Designing a minibinder against a Glutamicibacter MaoC-like domain-containing protein

The target is a MaoC-like domain-containing protein from Glutamicibacter.

Target sequence: MTAEDLHAFATQWDPQRFHTDEEFAQQGHFGGIIASGIHSLAIFQRLAVLGAYRHWWVVAGRAMENIQFHAPVRPGMELHGQLEITDIQFKREDRALVTLHGSLGCDGQVLFEVTNAAWIWGRARK

Starting binder sequence: DIIKSVEIVTDNEKLKEELEKEAKDFGFIDSNKVYINSDQAIRLFLSLREKKDKDFRIRISFRDQ

Structure prediction before any mutation:
Amino acid sequence: MTAEDLHAFATQWDPQRFHTDEEFAQQGHFGGIIASGIHSLAIFQRLAVLGAYRHWWVVAGRAMENIQFHAPVRPGMELHGQLEITDIQFKREDRALVTLHGSLGCDGQVLFEVTNAAWIWGRARK
Amino acid sequence: DIIKSVEIVTDNEKLKEELEKEAKDFGFIDSNKVYINSDQAIRLFLSLREKKDKDFRIRISFRDQ
């Protein structure tokens, strides 16, 4: 993830100066541009889709809860994602509610976390 | 493409041993790391939950490559 990527996203969706103005951000608390929190969520979601959700018959997202921003996402970080399946509740024969704890990390540090719930089709879906 | 691994997370060592033994049917190749698809992760969770023990989680770790 490059500084240009972070700037482009924030300019459109979260144009706070510490996300978009290099000189301002360098003089501020973070000492440089950091990703929007919304962008960190999007990065996590992309990894979660590529690593898990696209392999399931996902009907729809149910919820994203308890979103926490533990540390800034900075340009050049090597990011990795994690999902933990914590519960599966069957509501009918044809679908289940899967509860997951998700996180985004770099070098063993958790940067972002969320509790996700998603509806998944069961075995009989066509 | 994305690199992923799946592991069983629990504080109960006896439970972990039982779960790992059952998980061999789901593609455990190495006792420290398992590479399975996400369908298998759901099936693994359901199979292990039949032991009526909720002291575990199934962790999927991934990164962009």

All structures and binding effects described here are computed, and none is measured.

Candidate 1 combines p.Leu46Glu and p.Phe62Trp, and is flagged for a possible affinity loss against the starting design. In that design, binder Leu46 rests on target Ile88 and Phe90. Binder Phe62 lies among target Leu47, Ala48, Gly51 and Gly81 to Leu83, with a backbone hydrogen bond to Gly81. The variant cannot be placed reliably on the target. A charge on a greasy patch or an oversized ring could each be responsible.

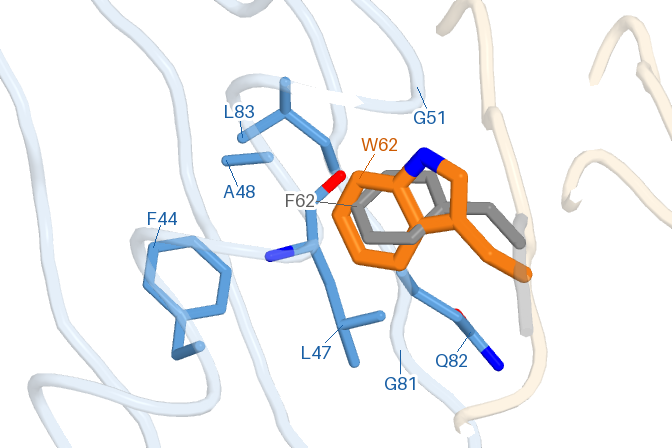
Binder p.Phe62Trp near target Leu47, Gly51 and Leu83, with the old side chain gray, the new one orange and target residues blue. Here and below, any dashes link polar atoms that lie close in one sampled model; the description keeps to bonds found in a majority of the models.

Candidate 2 carries p.Ile42Val and p.Phe45Asp, and its affinity probably sinks below that of the starting design, still the current lead. Binder Ile42 contacts target Trp56 and Ile88, while Phe45, on the same helix, covers target Ile85 to Ile88. No dependable complex emerges for the variant. Both edits remove hydrophobic surface, and the aspartate may also repel target Asp87.

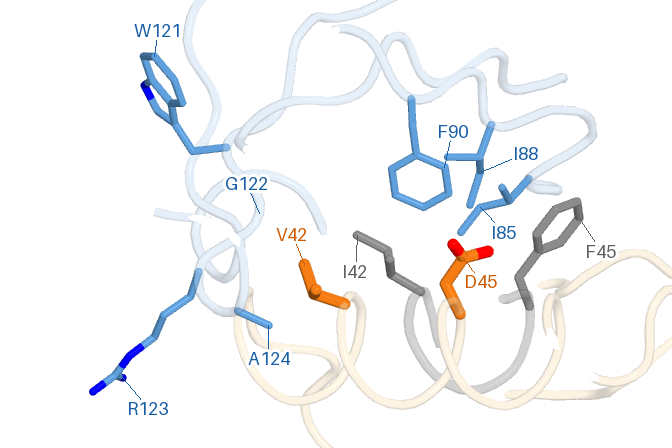
Binder p.Phe45Asp and p.Ile42Val with target Ile85, Ile88 and Phe90.

In candidate 3, p.Phe45Leu and p.Ile60Ala likely make the binder looser than the current lead. Besides replacing the ring over target Ile85 to Ile88, this shortens binder Ile60, which touches target Trp56 and pairs its backbone with Leu83. The binding mode is again uncertain. Both new residues are nonpolar but smaller, suggesting that bulk matters at one or both sites.

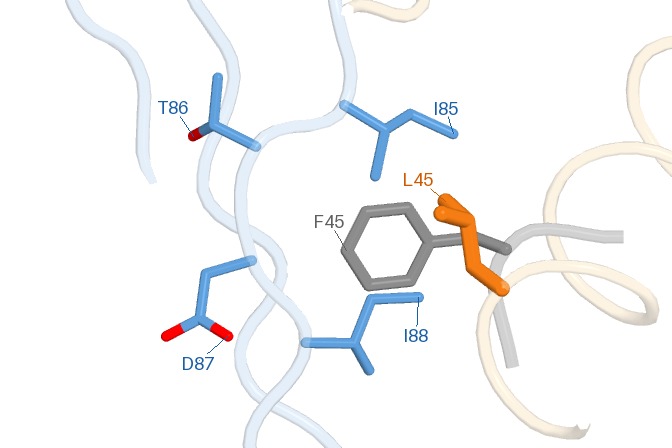
Binder p.Phe45Leu laid onto the earlier design's pose, beside target Ile85 to Ile88.

Candidate 4, with p.Arg49Glu and p.Phe62Asp, is thought to leave the binder less able to bind. Binder Arg49 forms a salt bridge with target Asp87, so a glutamate would bring like charges together. An aspartate at binder position 62 would put a charge between target Leu47 and Leu83. Either is plausibly costly, but the variant has no trustworthy placement to inspect.

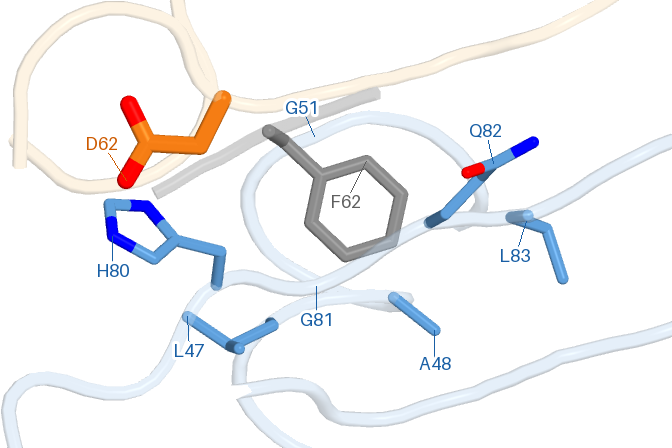
Binder p.Phe62Asp with target Leu47, Gly81 and Leu83.

Candidate 5 makes the single edit p.Asp64Glu and is flagged for a possible affinity gain. The longer side chain keeps this binder loop's salt bridge with target Arg46 but gives up its contact with Leu47. Elsewhere, binder Val34 gains a backbone hydrogen bond to target Trp56 and binder Ile36 meets target Trp56 and Ile120, while binder Ser38 and Ile42 let go of Trp56. The extra reach may allow the binder to settle differently. This becomes the current lead.

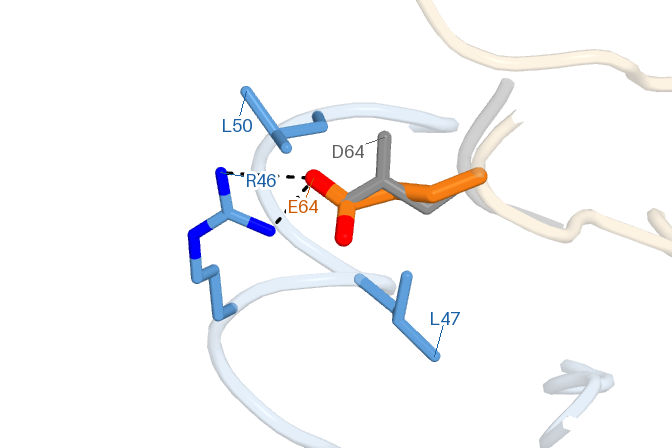
Binder p.Asp64Glu with target Arg46, Leu47 and Leu50.

Candidate 6 adds p.Ile3Val and p.Glu13Leu, and its affinity probably rises above the current lead's. Binder Ile3 has no lasting target contact, whereas Val3 sits against target Gly51. Position 13, in the binder's first helix, makes no steady contact in either form. Binder Lys33 and Asn37 now engage target His55, binder Lys4 releases it, and binder Asp39 reaches target Arg123. Leucine might stabilize the helix, but neither edit is tested alone. Both are carried forward.

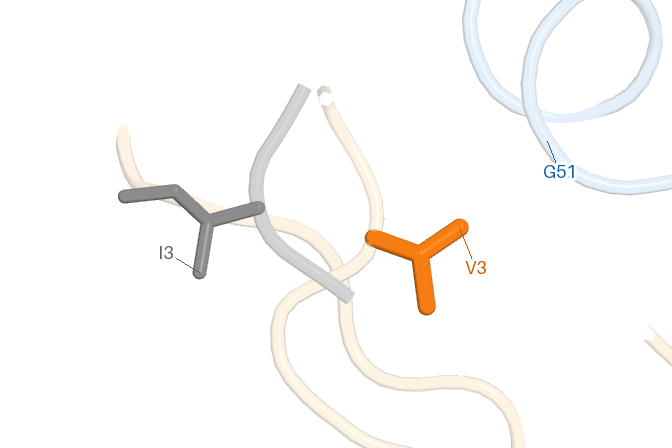
Binder p.Ile3Val beside target Gly51.

In candidate 7, p.Lys33Ala and p.Phe45Trp likely make the binder tighter than the current lead. Binder Ala33 touches target His55, just as the lysine does. Binder Phe45 by this stage reaches only target Asp87 and Ile88, whereas Trp45 also spans Ile85 and Thr86. Binder Ile42 gains target Ile120, although binder Val3 leaves target Gly51. A broader ring plausibly suits this stretch of target strand, but the alanine may contribute too. Both edits join the current lead.

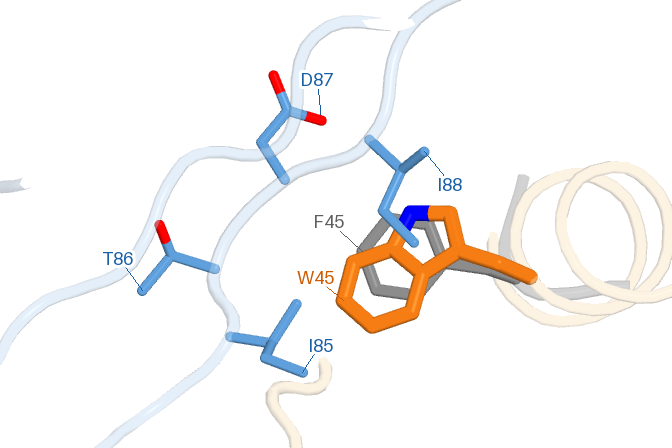
Binder p.Phe45Trp with target Ile85, Thr86, Asp87 and Ile88.

Candidate 8, p.Ser38Val, is thought to leave the binder much less able to bind. Binder Ser38, in a loop, only grazes target Gly122, and the valine only brushes Gly51, His55 and Trp56. Neighboring contacts suffer: binder Ala33 and Tyr35 lose target His55, and binder Asp39 loses target Arg123. The loop may need a small polar residue for its shape, which a branched, nonpolar valine could distort.

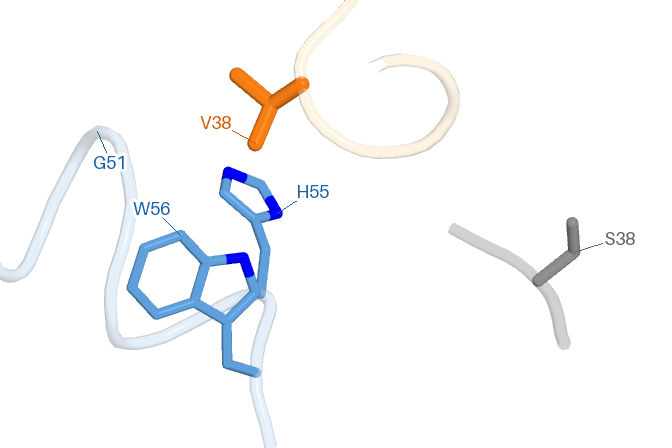
Binder p.Ser38Val with target Gly51, His55 and Trp56, the old binder laid onto the new pose.

Candidate 9, p.Ile42Leu, is flagged for a possible large affinity loss. Binder Ile42 nestles among target Ile88, Phe90 and Ile120, and leucine keeps only Phe90. Along the same helix, binder Asp39 loses target Arg123, binder Arg43 loses target Phe90, and binder Trp45 loses target Thr86. Leucine and isoleucine are isomers, so the branch position, rather than size, seems to decide the fit.

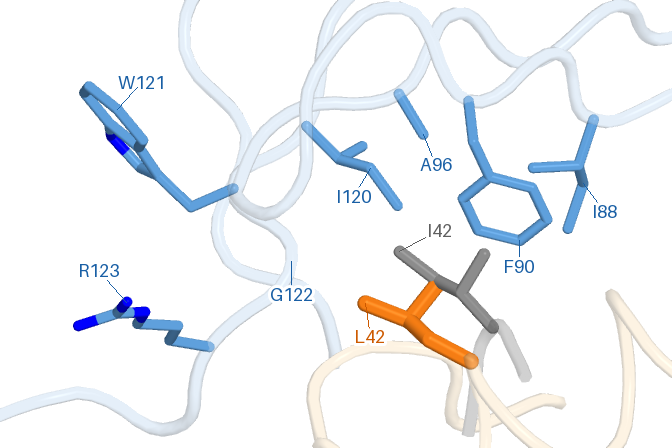
Binder p.Ile42Leu with target Ile88, Phe90 and Ile120.

Candidate 10 pairs p.Asp25Gly with p.Ile42Leu, and its affinity probably falls far below the current lead's. Binder position 25 has no steady target contact before or after, though glycine can weaken a helix. Leu42 this time holds target Ile88 and Phe90 and reaches Gly122, but still misses Ile120. Binder Arg43 again loses target Phe90. The leucine alone could account for the result.

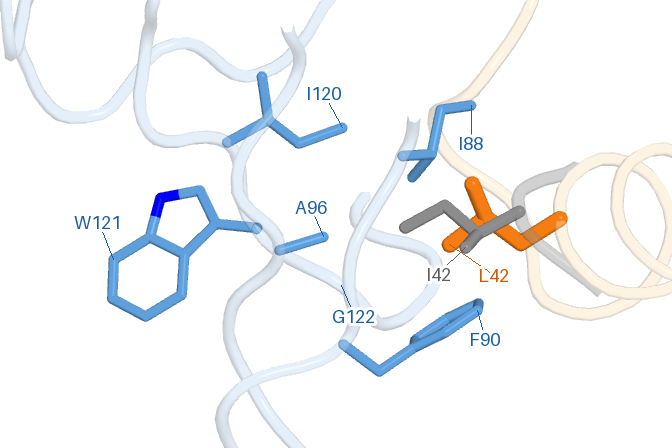
Binder p.Ile42Leu with target Ile88, Phe90, Ile120 and Gly122.

In candidate 11, p.Asp39Ser and p.Ile42Leu likely make the binder far looser. Binder Asp39 shares a backbone hydrogen bond with target Gly122 and lies against Arg123; the serine bonds to the backbone of target His55 instead. Leu42 moves to target Trp56, Ile85 and Ile88, leaving Phe90 and Ile120. Binder Arg49 also loses its hydrogen bond to the backbone of target Thr86. The new contacts apparently do not replace the old ones in value.

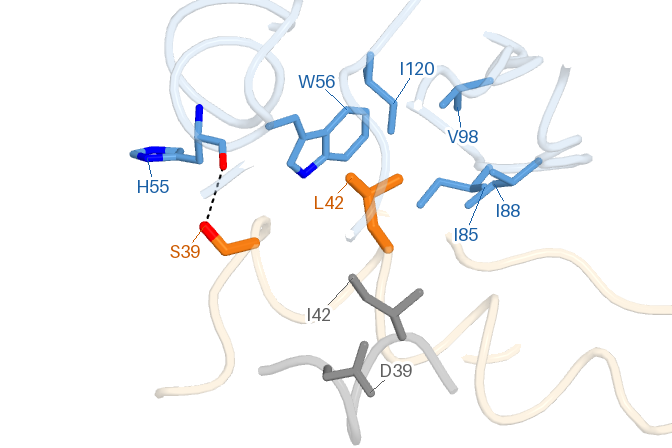
Binder p.Ile42Leu and p.Asp39Ser with target His55, Trp56, Ile85 and Ile88, the old binder laid onto the new pose.

Candidate 12, with p.Ile2Val and p.Ser38Val, is thought to be much less able to bind than the current lead. Binder Ile2 leans on target Leu47 and Leu50, which a shorter valine might reach less well, while Ser38 only skims target Gly122. The variant finds no reliable position on the target. Since p.Ser38Val is already unfavorable alone, this says little about position 2.

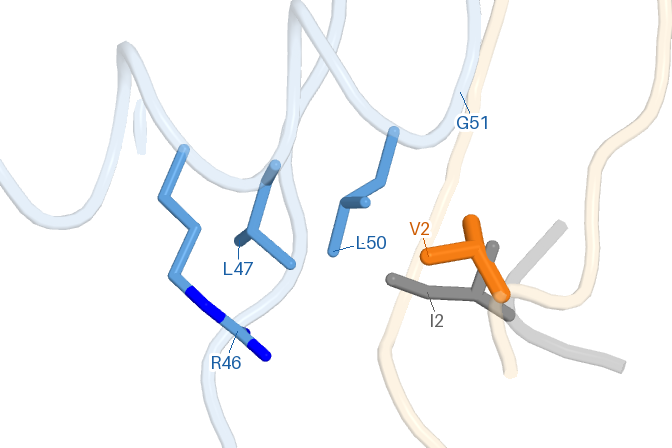
Binder p.Ile2Val with target Arg46, Leu47, Leu50 and Gly51.

Candidate 13 combines p.Ser38Val with p.Arg59Val and is flagged for a possible large affinity loss. Binder Val59 stays against target Gln82 and Glu84 but cannot form the arginine's salt bridge with Glu84. The binder shifts, and Val38 now makes firm contact with target Ala52, His55 and Trp56, including a backbone hydrogen bond to Trp56. Meanwhile, binder Ala33 and Val34 lose their hold, and binder Lys4 approaches the like charge of target Arg54. Valine's own contacts do not appear to make up for the displaced loop, and the salt bridge's share is unresolved.

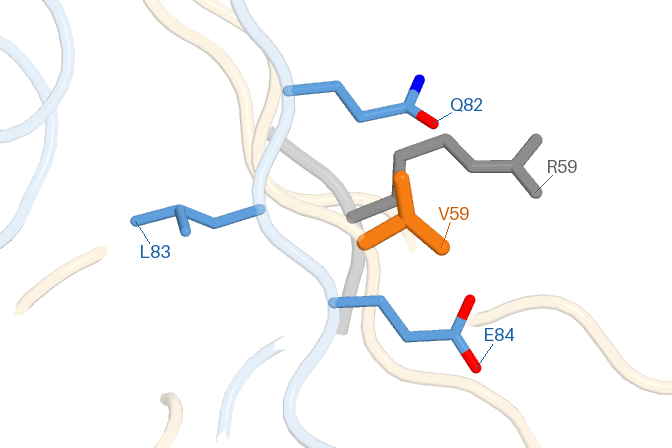
Binder p.Arg59Val with target Gln82, Leu83 and Glu84.

Candidate 14 carries p.Asp39Ser alone, and its affinity probably sinks far below the current lead's. Binder residue 39 leaves target Gly122 and Arg123 for His55 as the binder changes position. Binder Ser38 gains hydrogen bonds to target Gly51 and Trp56, but binder Ala33 loses target His55, and binder Val34 loses target Trp56 and Ile85. Aspartate may anchor this end of the helix, perhaps helped by the positive charge of Arg123, although no salt bridge is seen.

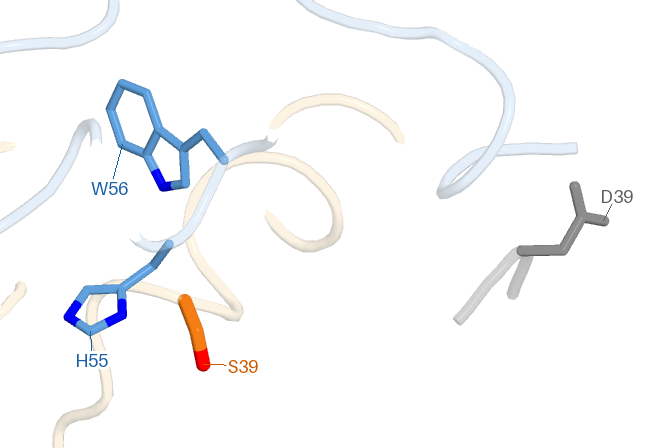
Binder p.Asp39Ser with target His55 and Trp56, the old binder laid onto the new pose.

In candidate 15, p.Trp45Tyr and p.Gln65Asn likely make the binder much looser. Binder Tyr45 covers target Ile85 to Ile88 as tryptophan does, and adds a hydrogen bond to the Thr86 backbone. Gln65, the binder's last residue, lies against target Leu47 and pairs its backbone with Leu79, whereas asparagine merely grazes Leu79. The binder shifts, and its Ala33 and Val34 lose their contacts. The local changes point more toward position 65 than toward the tyrosine.

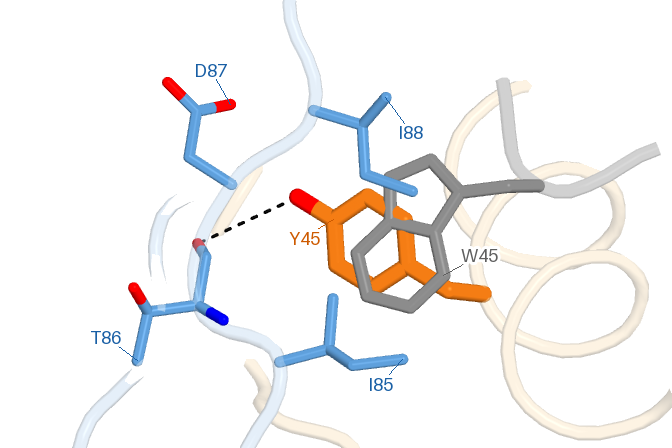
Binder p.Trp45Tyr with target Ile85, Thr86, Asp87 and Ile88.

Candidate 16, p.Gln65Asn alone, is thought to leave the binder far less able to bind. The contact with target Leu47 and the backbone bond to Leu79 disappear, leaving a faint touch on target Arg46. Farther away, binder Tyr35 loses target His55 and binder Ile42 loses target Ile120. Glutamine's extra methylene may be what lets the tail reach Leu47 while its backbone stays paired. This edit could explain candidate 15 without any harm from tyrosine.

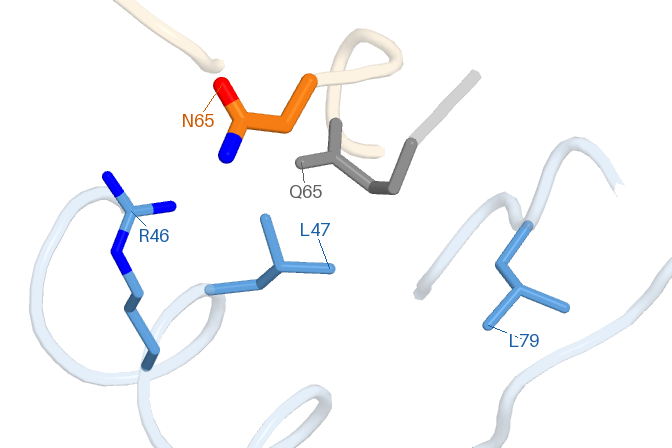
Binder p.Gln65Asn with target Arg46, Leu47 and Leu79.

Candidate 17 joins p.Asp39Ser and p.Gln65Asn, and is flagged for a possible large affinity loss. Binder Ser39 gives up target Gly122 and Arg123 for slight contact with His55 and Trp56. Binder Asn65 only skims target Ile43, Arg46, Leu47 and Leu79, without the backbone bond. The binder shifts and again loses its Ala33 and Val34 contacts, consistent with two anchors being weakened together.

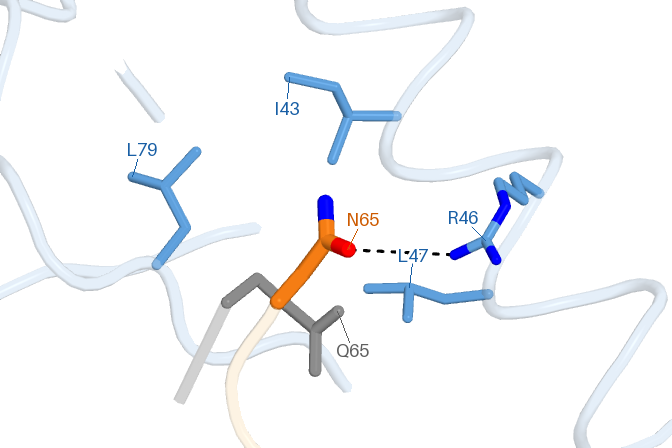
Binder p.Gln65Asn with target Ile43, Arg46, Leu47 and Leu79.

The best design overall is candidate 7, which carries p.Ile3Val, p.Glu13Leu, p.Lys33Ala, p.Phe45Trp and p.Asp64Glu. It is predicted to bind far better than the starting design, and its interface is modelled with confidence.

Final binder sequence: DIVKSVEIVTDNLKLKEELEKEAKDFGFIDSNAVYINSDQAIRLWLSLREKKDKDFRIRISFREQ

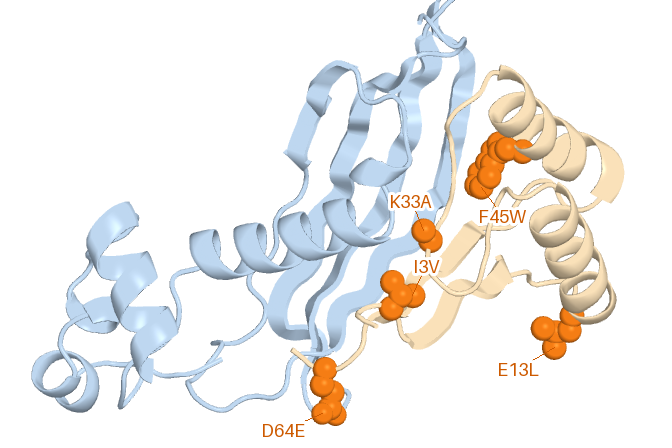
The whole final complex, with the target pale blue, the binder pale orange and side chains that differ from the start shown as orange spheres.

The predictions favor a binder that pairs its backbone with the target strand and covers the neighboring hydrophobic surface. Binder Ile58, Ile60, Phe62 and Gln65 hydrogen-bond to target Ile85, Leu83, Gly81 and Leu79, respectively. On the binder's second helix, position 42 favors isoleucine against target Ile88, Phe90 and Ile120, and position 45 appears to suit a large aromatic over target Ile85 to Ile88. Binder Ile2, Ile36, Leu46 and Phe62 supply further nonpolar cover, and the loop from 33 to 36 holds target His55 and Trp56.

Among polar positions, the predictions favor serine at binder position 38, aspartate at 39 beside target Gly122 and Arg123, and glutamine at 65. Glutamate is preferred at 64, though in the final complex it lies against target His80 and the like-charged Glu78 rather than bridging to Arg46. Binder Arg49 complements target Asp87, and binder Arg57 and Arg59 complement target Glu84.

The clearest edits to avoid are p.Ser38Val, p.Asp39Ser, p.Ile42Leu and p.Gln65Asn, each of which looks mild yet brings a large predicted loss by itself. On the weaker evidence of paired edits, the predictions also disfavor acidic residues at binder positions 45, 46, 49 and 62, smaller side chains at 45 and 60, and tryptophan at 62.